# Designing a minibinder against UPF0102 protein GX276_04495

A tyrosine on a helix, beside a β-strand available for pairing, marks the site studied here on UPF0102 protein GX276_04495 from a Clostridiaceae bacterium. All structures and binding outcomes below are predicted by computation, not measured.

Target sequence: MRTLTCKQNIIKGQVAEQAAVDYLVGLGYQILARNYRVHRLGELDLIAELEGKLTVVEVKARHRADLYGGLESSITPAKLRRIRRTTSFYLQENRLMHKDVYILAIFVKIDQWGKSTELSVVPIEWR

Starting minibinder, 85 residues: MSREELKDGEPSLEEMRHMIISLKGLSKGEPQKVRYIFLVREGDEVKEASLTATMSPEDIRRVLEMAASGASASEILEAIRRSQQ

Here is the predicted structure of the unmutated complex.
């Protein structure tokens, strides 16, 4: 039971991530990294670039209606601090500390057949 | 820009909390019909104001970057309106 549920959540996460990638590529972004992880600091779902600007993307396999109950339940202040620290490490390691950075949260609705049906993009201030 | 403009009986945007861009389907490189949703505080309530516009990928990206940089709802709405001219 729990193993099957974990596999289902992993599959939904992969579908959501791919939908987010397809959307960003359709807007002209280049994907620089997926699932970038720094031990003991955190993980970034996607790192994208367009016209010399970096965008860090957090992807959630859930509908935006859950956001009205509280963005912080999906993306807490602690999570944002971890995203910012992990991003700073990426920038330093790649000599990109001069780049403008933006944060997006992308919520992907997955239907009962495992298909993405709607994307909701929430821009978040870098600070 | 569609006929669904925010200025027709919409709440004040001075206390905008979030901008959400809602999309159905994917489109490569072509203008897309996009619904912009603004969550705004009006007194003790959180209300939703929205508008729909067909916008190029470049204009959508610019709006996203403006919002992520802390642009006001008025600045974002003006950018959307300008993209429709």

The binder's first strand pairs with the target strand around Val121, while its first helix lies against Leu27, Tyr29, Tyr102 and Pro123 of the target. Each mutant alters the binder and is compared with the baseline, the best design up to that point.

## p.Gln32Glu and p.Ile60Met

Binder Gln32, in the second strand, only grazes target Tyr23, while helical Ile60 rests on target Leu27. The double mutant is predicted to bind far worse and is discarded. No reliable pose emerges, so the added charge and the more flexible side chain cannot be judged separately.

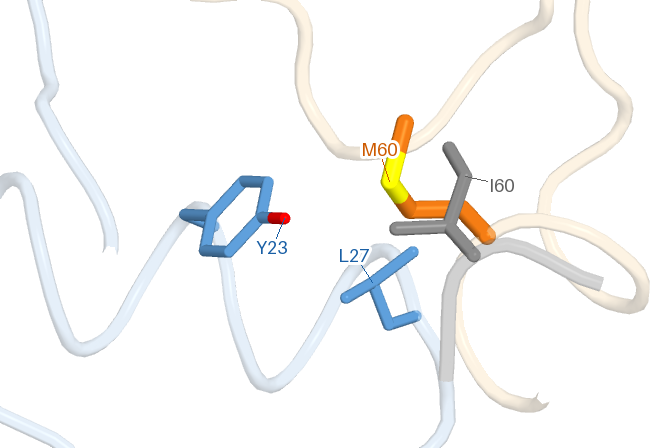
The p.Ile60Met change near target Tyr23 and Leu27, with the old side chain gray, the new one orange and target residues blue. In every panel, a dashed line is a polar contact in that particular model; the discussion ignores those that don't recur across predictions.

## p.Glu65Val

Glu65, on the binder helix, forms a salt bridge with target Lys53 and leans on Tyr102. Valine scores about the same, leaving the baseline in place. It merely packs against Lys53, which suggests that the salt bridge is dispensable here.

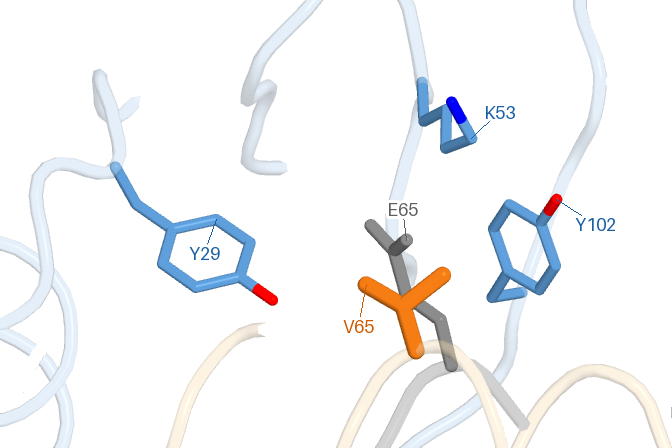
The p.Glu65Val change with target Tyr29, Lys53 and Tyr102.

## p.Ile37Asp

In the binder's second strand, Ile37 lies against target Arg64. The aspartate mutant is inferior by the score and is dropped. Although an acid could pair with arginine, no dependable pose forms, perhaps because aspartate suits a β-strand poorly and removes nonpolar surface.

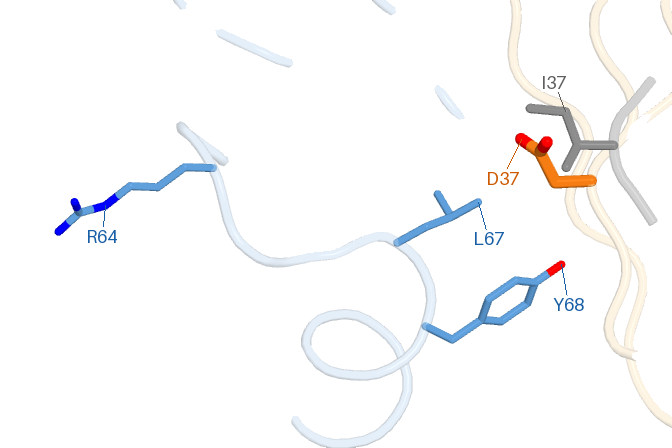
The p.Ile37Asp change with target Arg64, Leu67 and Tyr68.

## p.Ala68Val

Binder Ala68, on the helix, touches target Tyr102. With valine, predicted binding is essentially unchanged, and alanine stays. Valine also reaches target Leu104 and Pro123, but binder residues 61, 64 and 65 lose contacts, possibly cancelling the gain.

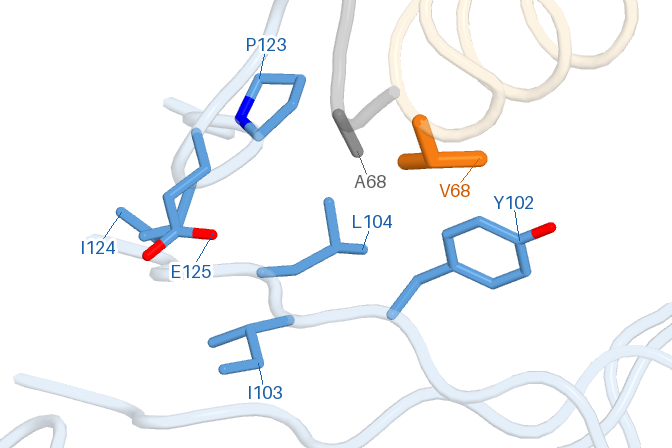
The p.Ala68Val change with target Tyr102, Leu104, Pro123 and their neighbours.

## p.Glu65Tyr

Tyrosine replaces the binder glutamate that meets target Lys53 and Tyr102. This mutant is predicted to bind worse and is set aside. The ring packs against both residues and hydrogen-bonds to target Tyr29, yet contacts with target Asp22 and Arg64 disappear. Since valine is tolerated, bulk is a likelier cause than lost charge.

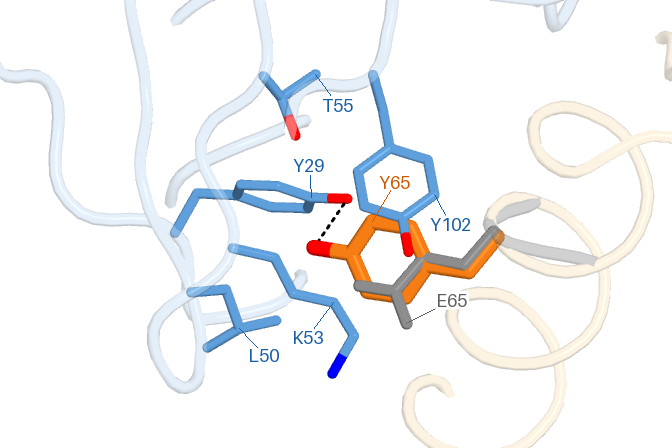
The p.Glu65Tyr change with target Tyr29, Leu50, Lys53, Thr55 and Tyr102.

## p.Ile21Val

Ile21, in the binder's first strand, makes a backbone hydrogen bond with target Val121. Valine is superior by the score and joins the baseline. The bond persists, while binder Arg35 and Ile37 leave target Arg64. Separating the arginines may relieve repulsion, but that also happens with p.Glu65Tyr, so the contacts do not fully explain the gain.

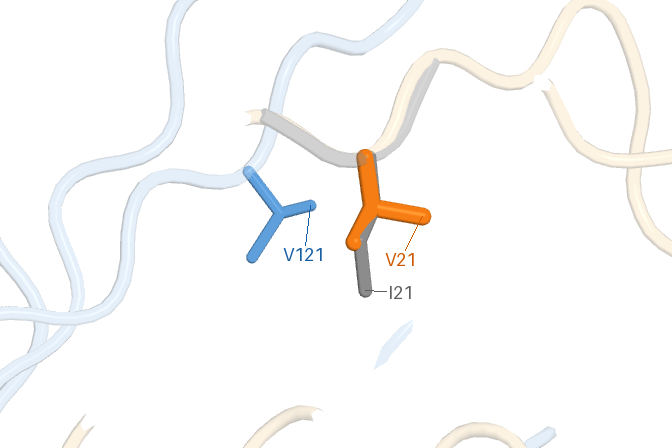
The p.Ile21Val change beside target Val121.

## p.Ala68Tyr

The small binder alanine next to target Tyr102 becomes an aromatic residue. Predicted binding is far worse, and the change is rejected. Tyrosine reaches Tyr102, Leu104 and Pro123, with the same losses along the binder helix as valine. Contacts alone therefore do not explain the difference, though the ring may be too large.

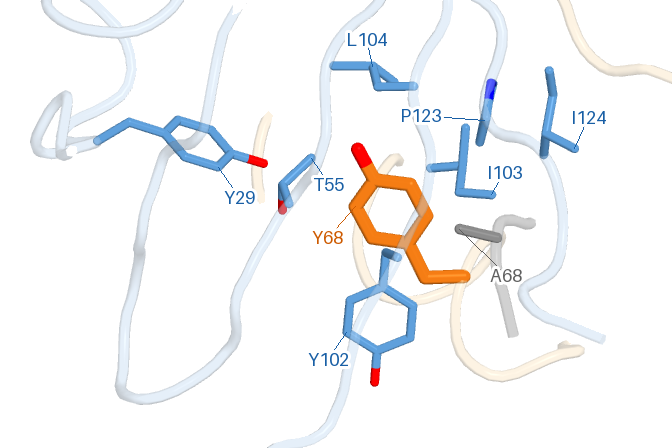
The p.Ala68Tyr change with surrounding target residues including Tyr102, Leu104 and Pro123.

## p.Leu23Val and p.Ala67Met

Binder Leu23, in a loop, packs against target Tyr23 and bonds through its backbone to Leu119; helical Ala67 touches target Pro123. The pair is inferior by the score and is not kept. Methionine still meets Pro123, but valine lies along target Thr117 to Leu119, without the tyrosine contact or backbone bond. That loss is a plausible cause, although neither change is tested alone.

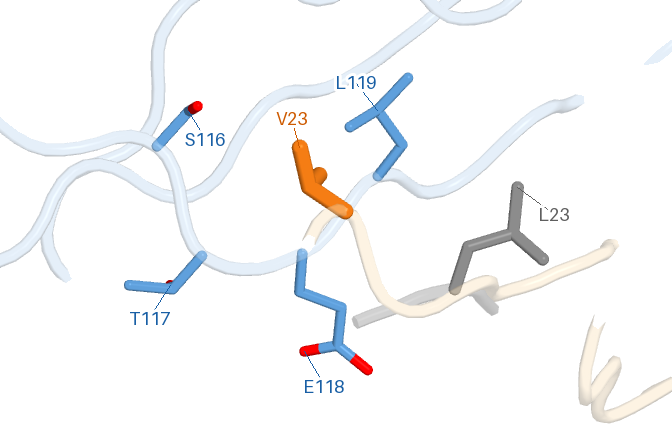
The p.Leu23Val change with target Ser116 to Leu119, the old binder laid onto the new pose.

## p.Val21Glu

Binder Val21 pairs through its backbone with target Val121. Glutamate here is predicted to bind far worse, so valine remains. The complex has no trustworthy pose. A charge probably fits badly in a strand position served by branched, nonpolar residues.

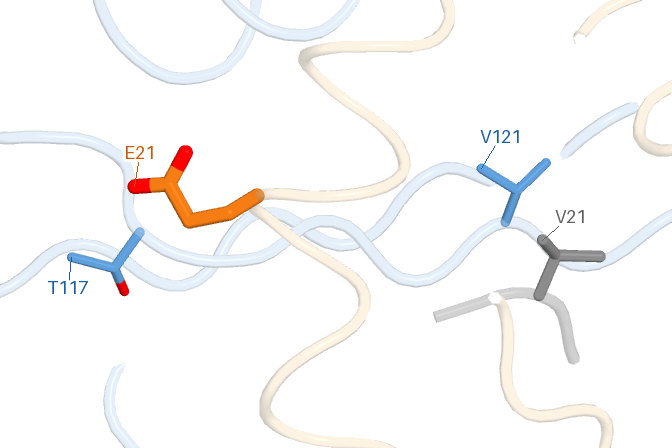
The p.Val21Glu change with target Thr117 and Val121, the mutant laid onto the baseline pose.

## p.Leu64Gln

Leu64, on the binder helix, packs against target Val121 and Pro123. The glutamine mutant is predicted to bind better and becomes the baseline. Its amide hydrogen-bonds to target Tyr23 and Tyr29, and the side chain packs on Tyr23 and Leu104. Binder His18 also trades target Leu71 for a hydrogen bond to Ser120. The likely lesson is that a largely hydrophobic patch can favor a polar group that satisfies its tyrosine hydroxyls.

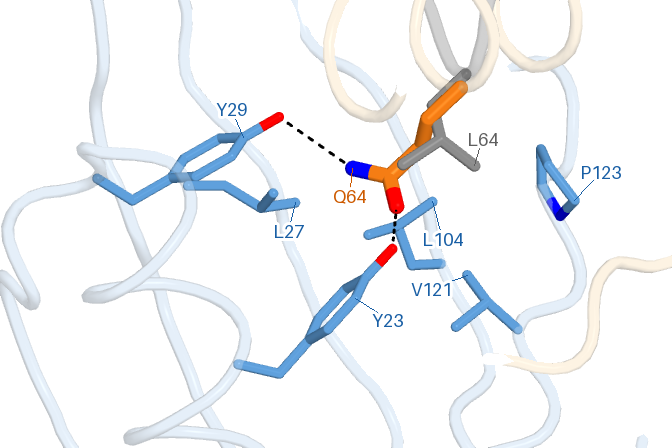
The p.Leu64Gln change with target Tyr23, Leu27, Tyr29, Leu104, Val121 and Pro123.

## p.Gln64Val

Valine replaces the binder glutamine linking target Tyr23 and Tyr29. By the score it is inferior, and glutamine is retained. Valine packs on target Leu104 and Pro123 but cannot bond to the hydroxyls. The pose shifts and binder Met19 loses its backbone bond to Val121, suggesting that glutamine helps position the whole binder.

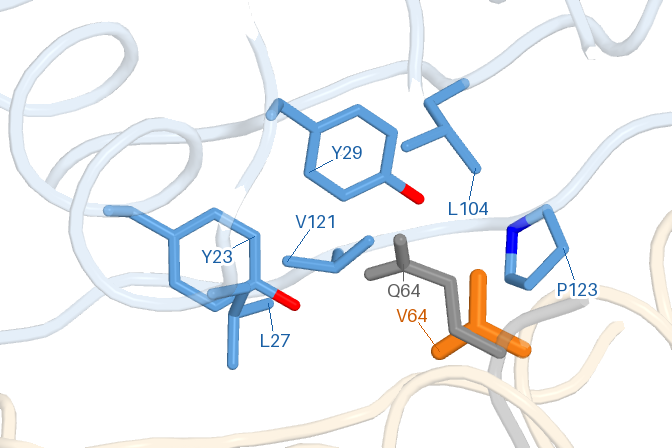
The p.Gln64Val change with target Tyr23, Tyr29, Leu104, Pro123 and nearby residues.

## p.Gln64Tyr

Binder Gln64, bonded to both target tyrosines, is exchanged for a larger polar residue. The mutant is predicted to bind far worse and is abandoned. It bonds to target Tyr23 and packs on Leu104 and Val121, but misses Tyr29, and binder Leu23 loses its hold on Tyr23. A rigid ring apparently cannot reproduce the amide's fit.

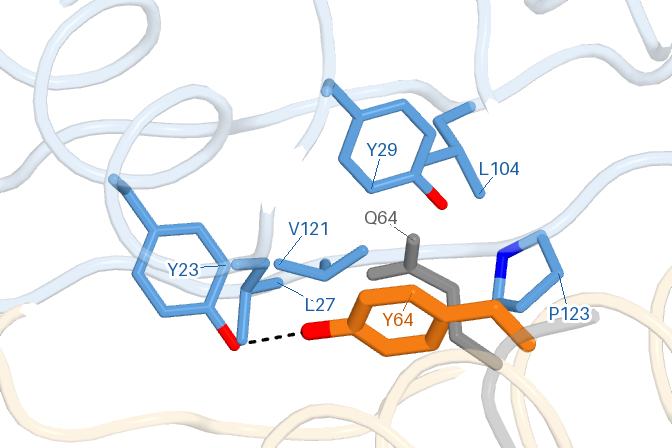
The p.Gln64Tyr change with target Tyr23, Tyr29, Leu104, Val121 and nearby residues.

## p.Glu48Pro

Glu48, in the binder's third strand, now only brushes target Tyr68. Proline scores level with the baseline and is not adopted. It packs on that tyrosine, and binder Arg17 reaches target Glu72, while His18 swaps Ser120 for Leu71. These exchanges seem to balance.

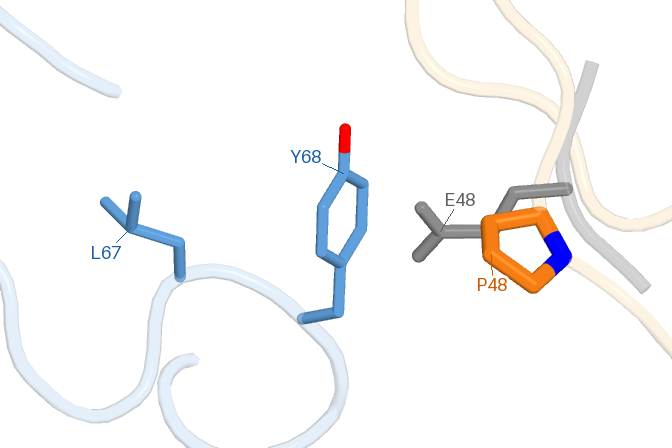
The p.Glu48Pro change with target Leu67 and Tyr68.

## p.Met19Phe and p.Leu39Glu

Binder Met19, in the first strand, packs on target Val121 and pairs with its backbone; Leu39, in the second, has no consistent target contact. Together the changes are far inferior by the score, and the baseline stands. No credible pose is found. Glutamate might destabilize the binder's own sheet, but this mutant cannot separate the two effects.

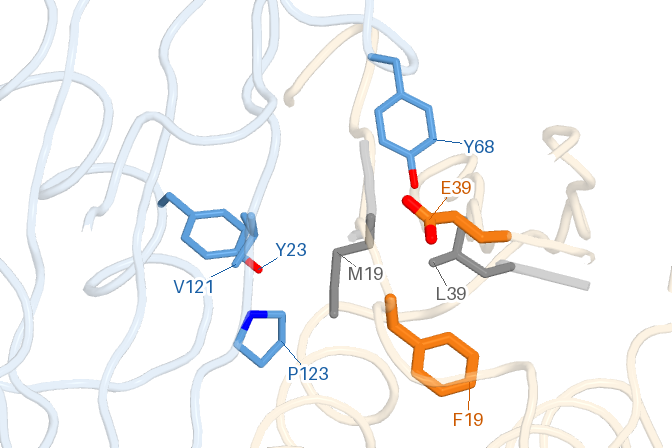
The p.Met19Phe and p.Leu39Glu changes with target Tyr23, Tyr68, Val121 and Pro123, the mutant laid onto the baseline pose.

## p.Gln64Ile

Isoleucine takes the place of the binder amide between target Tyr23 and Tyr29. Predicted binding is worse, so the baseline holds. As with valine, packing on target Leu104 and Pro123 comes with a shifted pose and loss of the Met19 backbone bond. Extra nonpolar bulk seemingly cannot replace the hydrogen bonds.

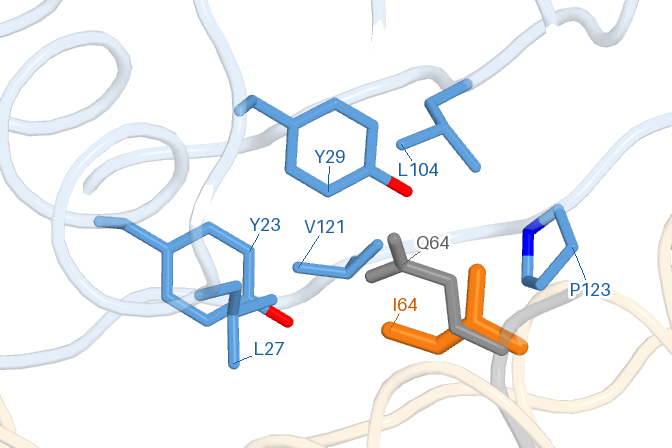
The p.Gln64Ile change with target Tyr23, Tyr29, Leu104, Pro123 and nearby residues.

## p.Met19Phe and p.Ala68Leu

Binder Met19 lies on target Val121, and binder Ala68 on target Tyr102. This combination is superior by the score, and both changes are carried forward. Phenylalanine keeps the packing and backbone bond at Val121, while leucine spans Tyr102, Leu104 and Pro123. Leucine may fit that patch better than valine or tyrosine, but neither change can be credited alone. Phenylalanine's tolerance here does cast suspicion on p.Leu39Glu in the earlier pair.

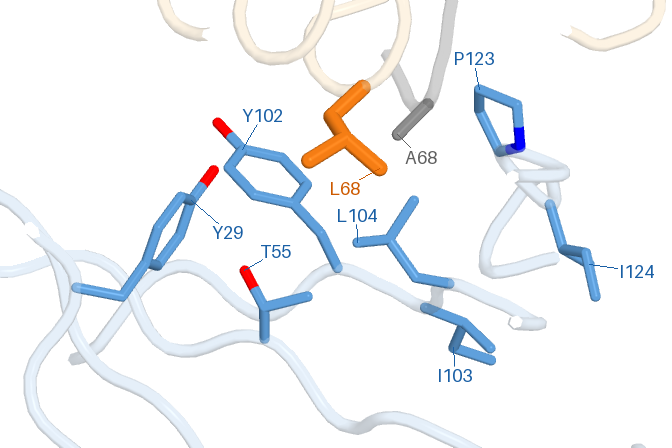
The p.Ala68Leu change with surrounding target residues including Tyr102, Leu104 and Pro123.

## The final design and what the target favors

The best design carries p.Met19Phe, p.Ile21Val, p.Leu64Gln and p.Ala68Leu. It is predicted to bind far better than the starting design, with a confidently modelled interface.

Final sequence: MSREELKDGEPSLEEMRHFIVSLKGLSKGEPQKVRYIFLVREGDEVKEASLTATMSPEDIRRVQEMALSGASASEILEAIRRSQQ

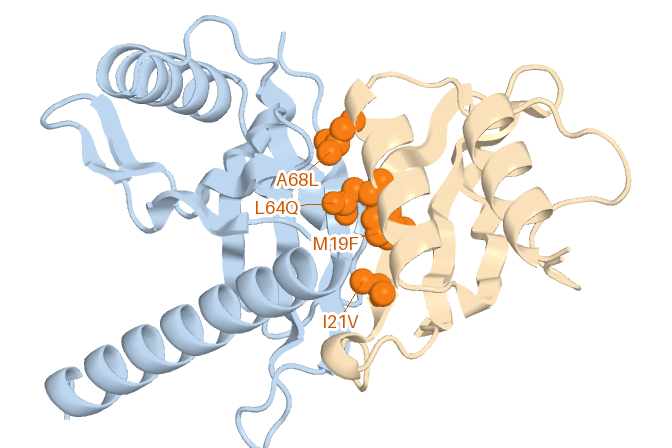
The final complex, with the target pale blue, the binder pale orange and side chains that differ from the start as orange spheres.

The predictions favor a binder strand paired with target Leu119 and Val121, with nonpolar residues at binder positions 19 and 21, valine being preferred at 21. Binder Leu23 and Ile60 cover target Tyr23 and its surroundings. On the binder helix, position 64 favors glutamine, which bonds to both target Tyr23 and Tyr29. Position 68 accepts an aliphatic side chain against target Tyr102, Leu104 and Pro123, with leucine supported only alongside Phe19. Binder positions 48 and 65 appear more permissive.

The predictions disfavor acids at binder positions 21 and 37, and possibly 39, purely nonpolar side chains at 64, and tyrosine at 64, 65 or 68.